The target is the small ribosomal subunit protein eS24 from Methanothermobacter thermautotrophicus. Its site spans strands rich in charged side chains, a loop bearing two leucines, and a helical stretch.

Target sequence: MEINIIEEKENPLLNRKEIRFECLYEGESTPKVLEVKNKLVAMLDADKDLLVVDKIDQGFGEPRATGYAKIYESAEKLTEIEPEHVIKKNTEASEEEEEE

Our first working design is a helical minibinder of 93 residues: GMSPEELKATAIALYRAGDYERTQIVIAEFIEQARRPEELLVLIRTLEYLIANMKKAGIKNKEPEETLDSFYGFYRIARKKRARLLREEAAAQ

Here is the predicted structure of the unmutated complex.
Amino acid sequence: MEINIIEEKENPLLNRKEIRFECLYEGESTPKVLEVKNKLVAMLDADKDLLVVDKIDQGFGEPRATGYAKIYESAEKLTEIEPEHVIKKNTEASEEEEEE
Amino acid sequence: GMSPEELKATAIALYRAGDYERTQIVIAEFIEQARRPEELLVLIRTLEYLIANMKKAGIKNKEPEETLDSFYGFYRIARKKRARLLREEAAAQ
Repeated sequence: MEINIIEEKENPLLNRKEIRFECLYEGESTPKVLEVKNKLVAMLDADKDLLVVDKIDQGFGEPRATGYAKIYESAEKLTEIEPEHVIKKNTEASEEEEEE
Repeated sequence: GMSPEELKATAIALYRAGDYERTQIVIAEFIEQARRPEELLVLIRTLEYLIANMKKAGIKNKEPEETLDSFYGFYRIARKKRARLLREEAAAQ
């Protein structure tokens, strides 16, 4: 899977960086949130605990998806702003403990 | 500071003009200055209106989608601040 950063924008009002990206995954399965997160963390040299992948939109008929991610200034700000279901999608522990 | 009614009118006018950056600035400044739960309730209702309108209009345009996420962020902050102020009022009684 190859990730290309389309845009990085600072949002000082929410104390975060906002990132648009695309995933190219020809010959592979569709990207999962945690796979994309781990790659973005490595590419951007980000703190794993401060980066959140919000969504990944798959294009029709192409092995290409676009997505949106956010990097917060602190864990406190992240937990203040992000809904619980997004936080759960971005942690490995929630996949093992997810009862719903 | 701006009254809750002035905030509502200003935020809606800026949003309708497409000035999403100033809309967010006005909202963020109001959240910071608000001291009473009822002030934040006016903002919360305003944000619900803006979010609903963006969802109807903006599904196909990436720029509105990112703005919509920011409005959800302010919405959650405002609700948490209001909840905190209500708890503080109850504890003081």

Every structure and every change in binding here is computed, not measured in a laboratory.

## Lys56Arg, Lys62Arg and Arg79Lys

Binder Lys62, in a loop, grazes target Arg20; Lys56 and Arg79 make no lasting contact. With Lys56Arg, Lys62Arg and Arg79Lys, would binding strengthen?

No, predicted binding stays about the same, so the working design stands. Arg62 hydrogen-bonds to target Thr66 but presses against the likewise positive Arg20, effects that may cancel.

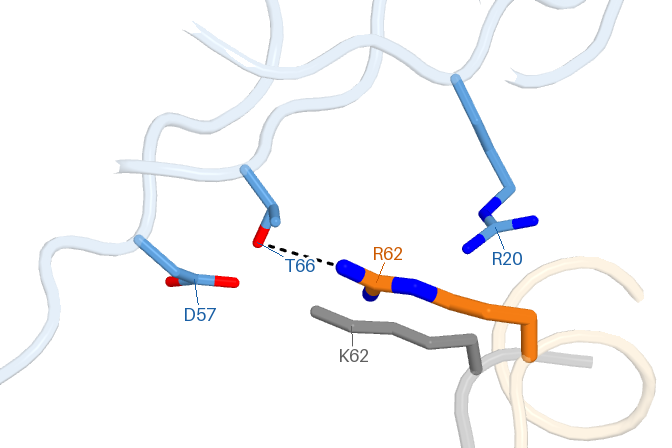
Lys62Arg, with the old side chain gray, the new one orange, and target Arg20, Asp57 and Thr66 blue. Only one of the repeated predictions is pictured each time, with dashes for its possible hydrogen bonds; the text follows the consensus of the predictions, so the two can differ.

## Glu66Asp, Ser70Asp and Arg79Lys

On the binder's fourth helix, Glu66 salt-bridges target Arg20 and rests on Tyr68, near Glu7. Binder Ser70 brushes target Asn11, Leu14, Arg16 and Glu18. Is Glu66Asp with Ser70Asp and Arg79Lys a gain, a loss or neutral?

A large predicted loss, with no reliable placement of the binder. Two short acids together may suit this partly acidic surface poorly.

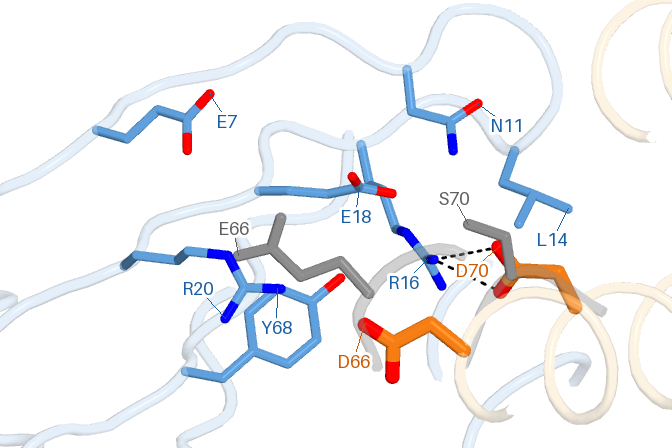
Glu66Asp and Ser70Asp, with target Arg16, Glu18, Arg20 and Tyr68.

## Phe74Val

Binder Phe74, on the same helix, lies against target Leu13 and Leu14. Does Phe74Val bind more tightly or more loosely than the working design?

More loosely, in the prediction. Valine only grazes Leu14 and is probably too small to cover both leucines.

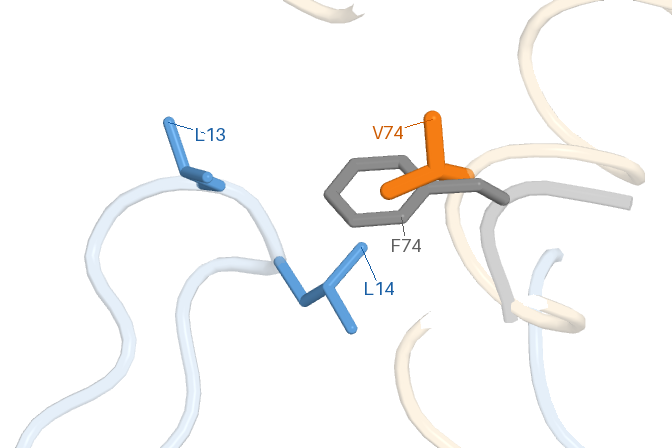
Phe74Val beside target Leu13 and Leu14.

## Glu66Asp and Ser70Asp

Return to binder Glu66, by target Arg20, and binder Ser70, by target Glu18. Would Glu66Asp and Ser70Asp strengthen binding with Arg79 left alone?

No, predicted binding weakens sharply, again without a dependable pose. The pair is enough to cause the loss, though we cannot divide the blame.

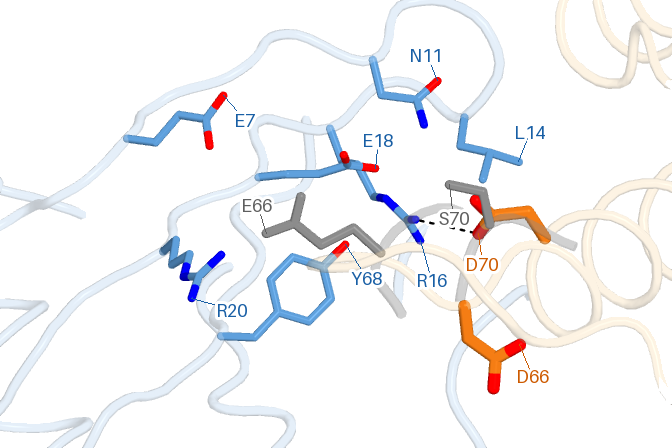
Glu66Asp and Ser70Asp, with target Glu7, Glu18, Arg20 and Tyr68.

## Asp69Glu

Binder Asp69 salt-bridges target Arg16 and Lys70 and hydrogen-bonds to Tyr68, near Asp54. Is Asp69Glu a gain, a loss or neutral?

A predicted loss. Both bridges survive, but the hydrogen bond goes and the longer acid also approaches target Glu18 and Glu82, probably adding repulsion.

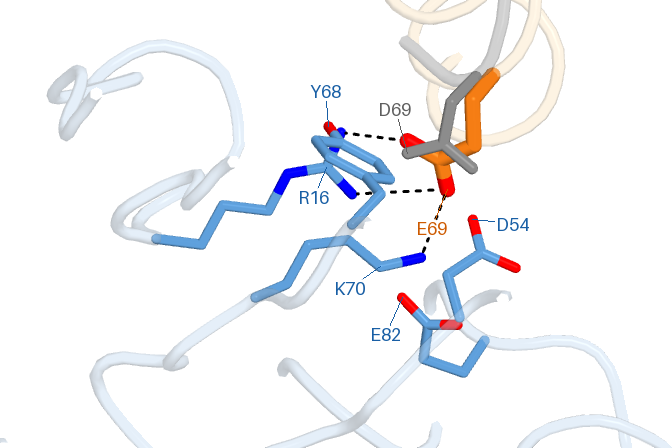
Asp69Glu among target Arg16, Asp54, Tyr68, Lys70 and Glu82.

## Glu63Tyr

Glu63, in a binder loop, has no steady partner. Does Glu63Tyr tighten or loosen binding?

Neither; it is expected to bind about as well, and is set aside. The tyrosine touches target Arg20 and hydrogen-bonds to Glu7, so added contacts need not bring a gain.

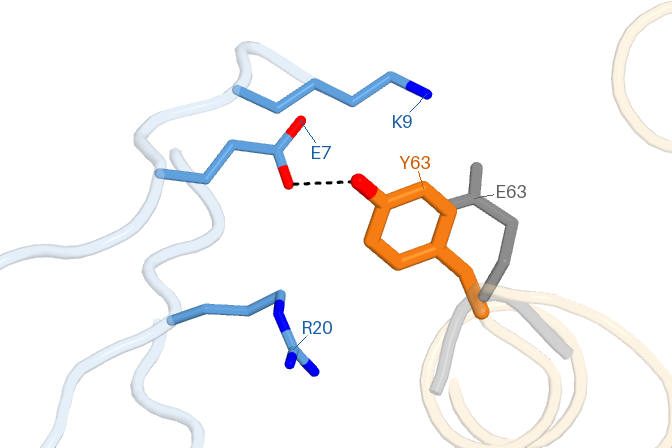
Glu63Tyr with target Glu7, Lys9 and Arg20.

## Ile77Asp

Further along the fourth helix, binder Ile77 nestles against target Glu80 and Ile81. Would Ile77Asp make binding stronger?

No, modelled binding is far weaker and the pose uncertain. Aspartate likely removes nonpolar packing while bringing negative charge toward Glu80.

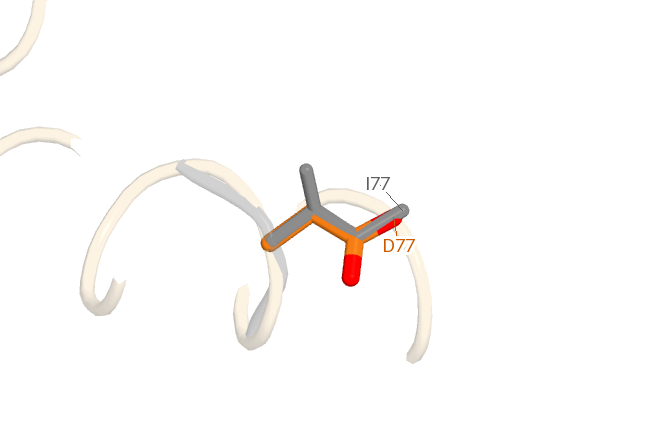
Ile77Asp, with the old binder laid onto the new pose and no target residue near enough to draw.

## Lys62Arg, Glu66Asp and Arg79Lys

Binder Lys62 and Glu66 both reach target Arg20, while binder Arg79 has no partner. How would you class Lys62Arg, Glu66Asp and Arg79Lys together: gain, loss or neutral?

Neutral, by prediction, and not kept. Asp66 leaves target Tyr68 but salt-bridges Lys9 and Arg20. Since it is tolerated here, the earlier losses probably involve Asp70 or the pairing.

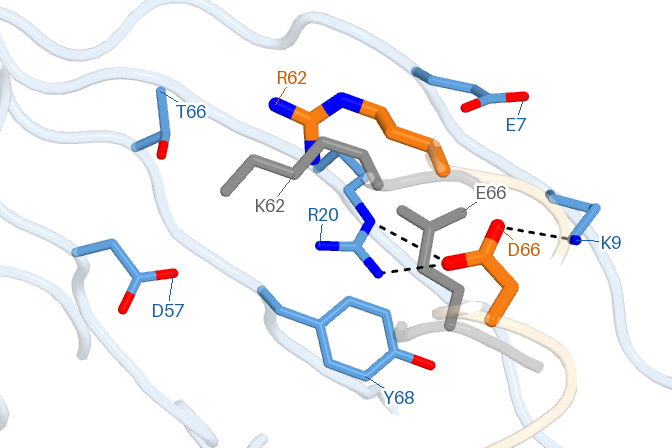
Glu66Asp and Lys62Arg, with target Lys9, Arg20, Thr66 and Tyr68.

## Gln24Ser and Arg79Lys

Gln24, on the binder's second helix, skims target Asn11 and Leu13. Does Gln24Ser with Arg79Lys bind more tightly or more loosely?

Neither, as modelled. Serine still skims Leu13, suggesting a peripheral position. The starting sequence remains our working design.

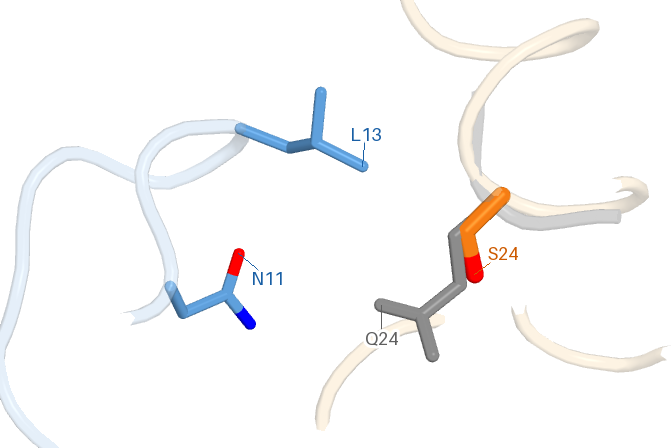
Gln24Ser near target Asn11 and Leu13.

## Glu66Tyr

Recall that binder Glu66 meets target Arg20 and Tyr68, close to negative Glu7. Would Glu66Tyr strengthen binding?

Yes, predicted binding strengthens, and this becomes the working design. Tyrosine lies against Arg20 and Tyr68 and hydrogen-bonds to Arg20. A broad ring free of repulsion from Glu7 seems worth more than the salt bridge.

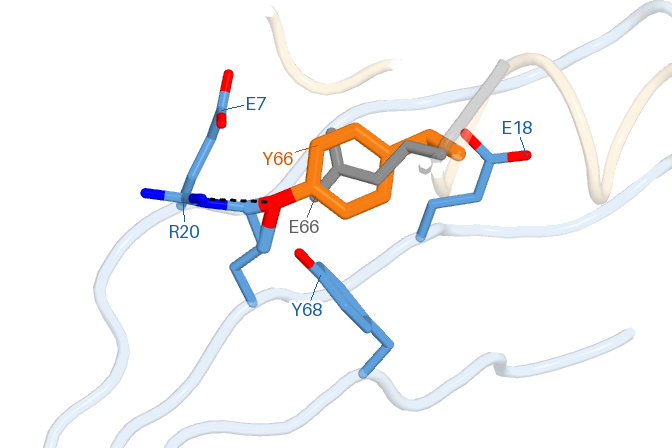
Glu66Tyr with target Glu7, Glu18, Arg20 and Tyr68.

## Gln24Asn, Ser70Asp and Gly73Ala

Binder Ser70 now hydrogen-bonds to target Asn11 and Arg16. Binder Gln24 skims target Asn11 and Leu13, and binder Gly73 grazes target Leu14 and Ile81. Are Gln24Asn, Ser70Asp and Gly73Ala together a gain, a loss or neutral?

A slight predicted gain, and all three carry forward. Asp70 salt-bridges target Arg16, though near Glu18; Ala73 settles on target Leu14; Asn24 makes little contact. No single replacement earns the credit, but Asp70 is evidently tolerable in this company.

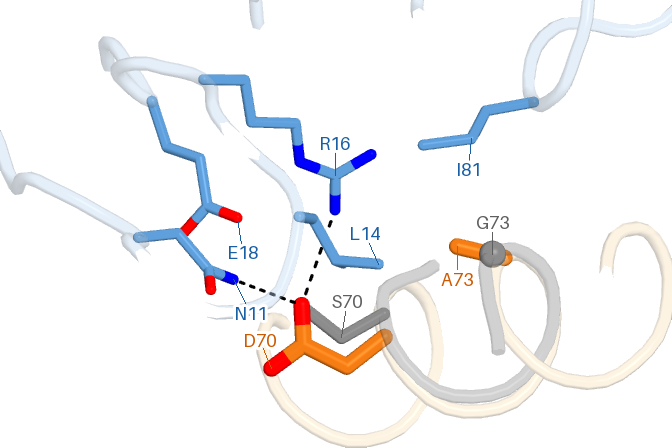
Ser70Asp and Gly73Ala, with target Asn11, Leu14, Arg16, Glu18 and Ile81.

## Tyr66Trp and Asp70Gln

Binder Tyr66 now contacts target Lys9, Arg20 and Tyr68, while binder Asp70 sits by target Arg16 and Glu18. Do Tyr66Trp and Asp70Gln tighten or loosen binding?

They tighten it in the model, and both enter the working design. Trp66 lies against target Glu18, Tyr68 and Lys70. Gln70 gives up the salt bridge but hydrogen-bonds to target Glu18 and still touches Leu14. The larger ring, the relieved repulsion or both may help.

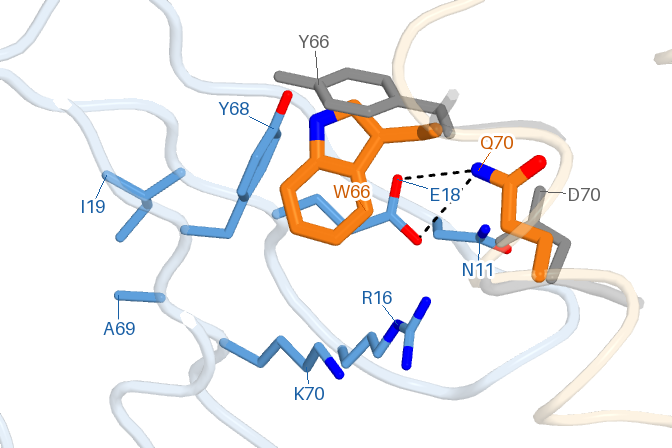
Tyr66Trp and Asp70Gln, with target Arg16, Glu18, Tyr68 and Lys70.

## Asp69His

Binder Asp69 still bridges target Arg16 and Lys70. Would binding get stronger with Asp69His?

No, it is predicted to weaken greatly, leaving no trustworthy pose. Histidine, bulkier and mostly neutral, presumably cannot hold those two positive partners.

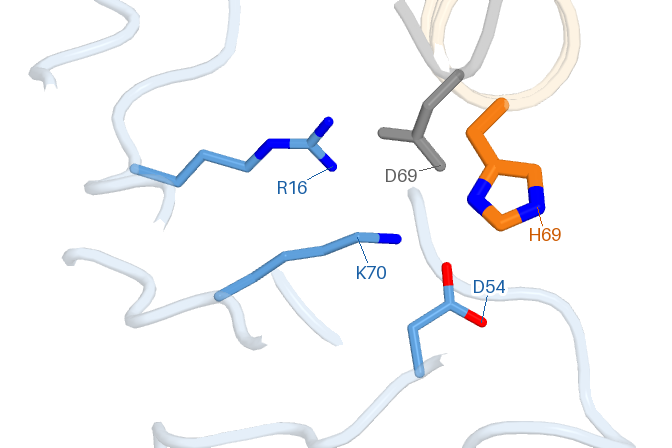
Asp69His with target Arg16, Asp54 and Lys70.

## Trp66Glu

Binder Trp66 covers target Glu18, Tyr68 and Lys70. Is Trp66Glu, which restores the starting residue, a gain, a loss or neutral?

A large predicted loss, with the binder's position unresolved. Lost ring packing is a likely cause. Glutamate does allow a pose in the starting design, so its effect may depend on its neighbours.

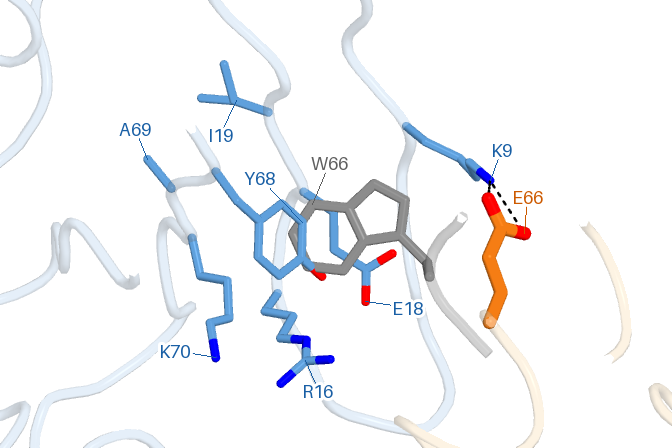
Trp66Glu with target Lys9, Glu18, Tyr68 and Lys70.

## Trp66Asn and Lys80Tyr

While binder Trp66 lies on the target's strands, binder Lys80 hydrogen-bonds to the backbone of target Thr79 and Glu80. Does Trp66Asn with Lys80Tyr bind more tightly or more loosely?

Far more loosely, by prediction, and without a convincing pose. Losing the ring at 66 could explain it, but Lys80Tyr may contribute too.

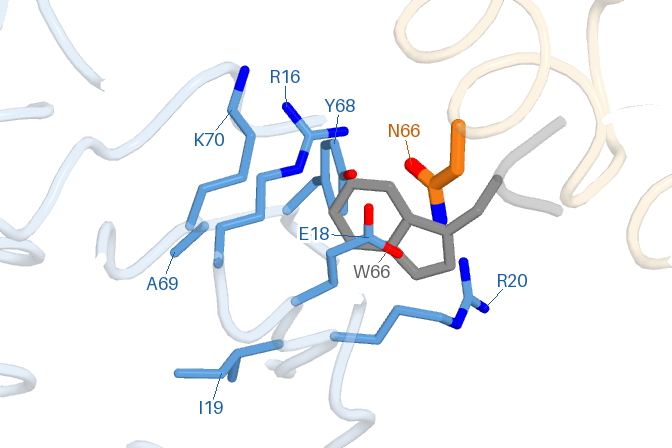
Trp66Asn with target Glu18, Arg20, Tyr68 and Lys70.

## Ala13Ser and Trp66Glu

Ala13, on the binder's first helix, has no lasting contact, whereas Trp66 rests on target Glu18, Tyr68 and Lys70. Would Ala13Ser with Trp66Glu strengthen binding?

No, computed binding falls steeply. Ser13 finds no partner. Glu66 salt-bridges target Lys9 and Arg20, near Glu7, but these bridges apparently cannot replace the ring.

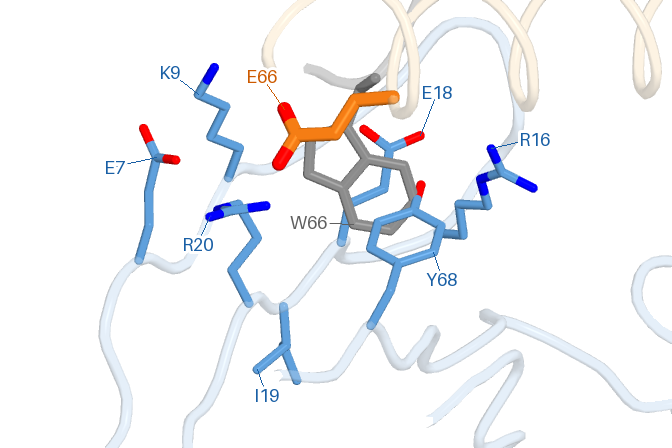
Trp66Glu with target Glu7, Lys9, Arg20 and Tyr68.

## What this target wants

The best design comes from the Tyr66Trp and Asp70Gln step. Relative to the start it carries Gln24Asn, Glu66Trp, Ser70Gln and Gly73Ala, and is predicted to bind far better, with a confidently modelled interface.

Final sequence: GMSPEELKATAIALYRAGDYERTNIVIAEFIEQARRPEELLVLIRTLEYLIANMKKAGIKNKEPEWTLDQFYAFYRIARKKRARLLREEAAAQ

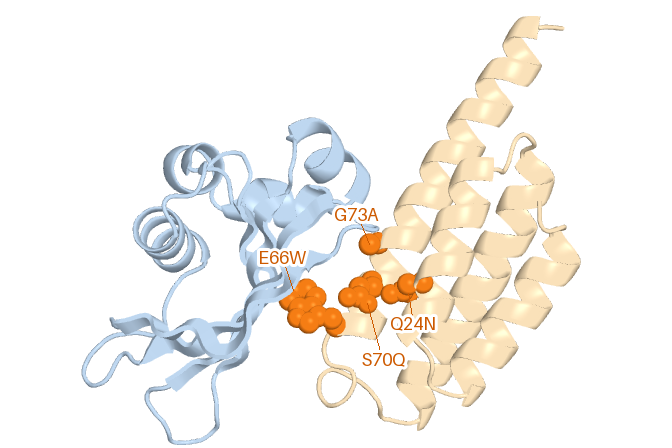
The final complex, with the target pale blue, the binder pale orange, and side chains differing from the start as orange spheres.

The predictions favor an interface carried by the binder's fourth helix. They prefer an aromatic ring at 66 against target Tyr68, and a short acid at 69 bridging target Arg16 and Lys70. They also favor a large nonpolar residue at 74 over target Leu13 and Leu14, and a nonpolar one at 77 against target Ile81. Binder Gln70, Ala73 and Lys80 fit the best model, though none is tested alone.

They weigh against removing the ring at 66, lengthening or neutralizing the acid at 69, shrinking 74, placing an acid at 77, and pairing aspartates at 66 and 70. Extra contacts from binder loop positions 62 and 63 bring no clear predicted benefit.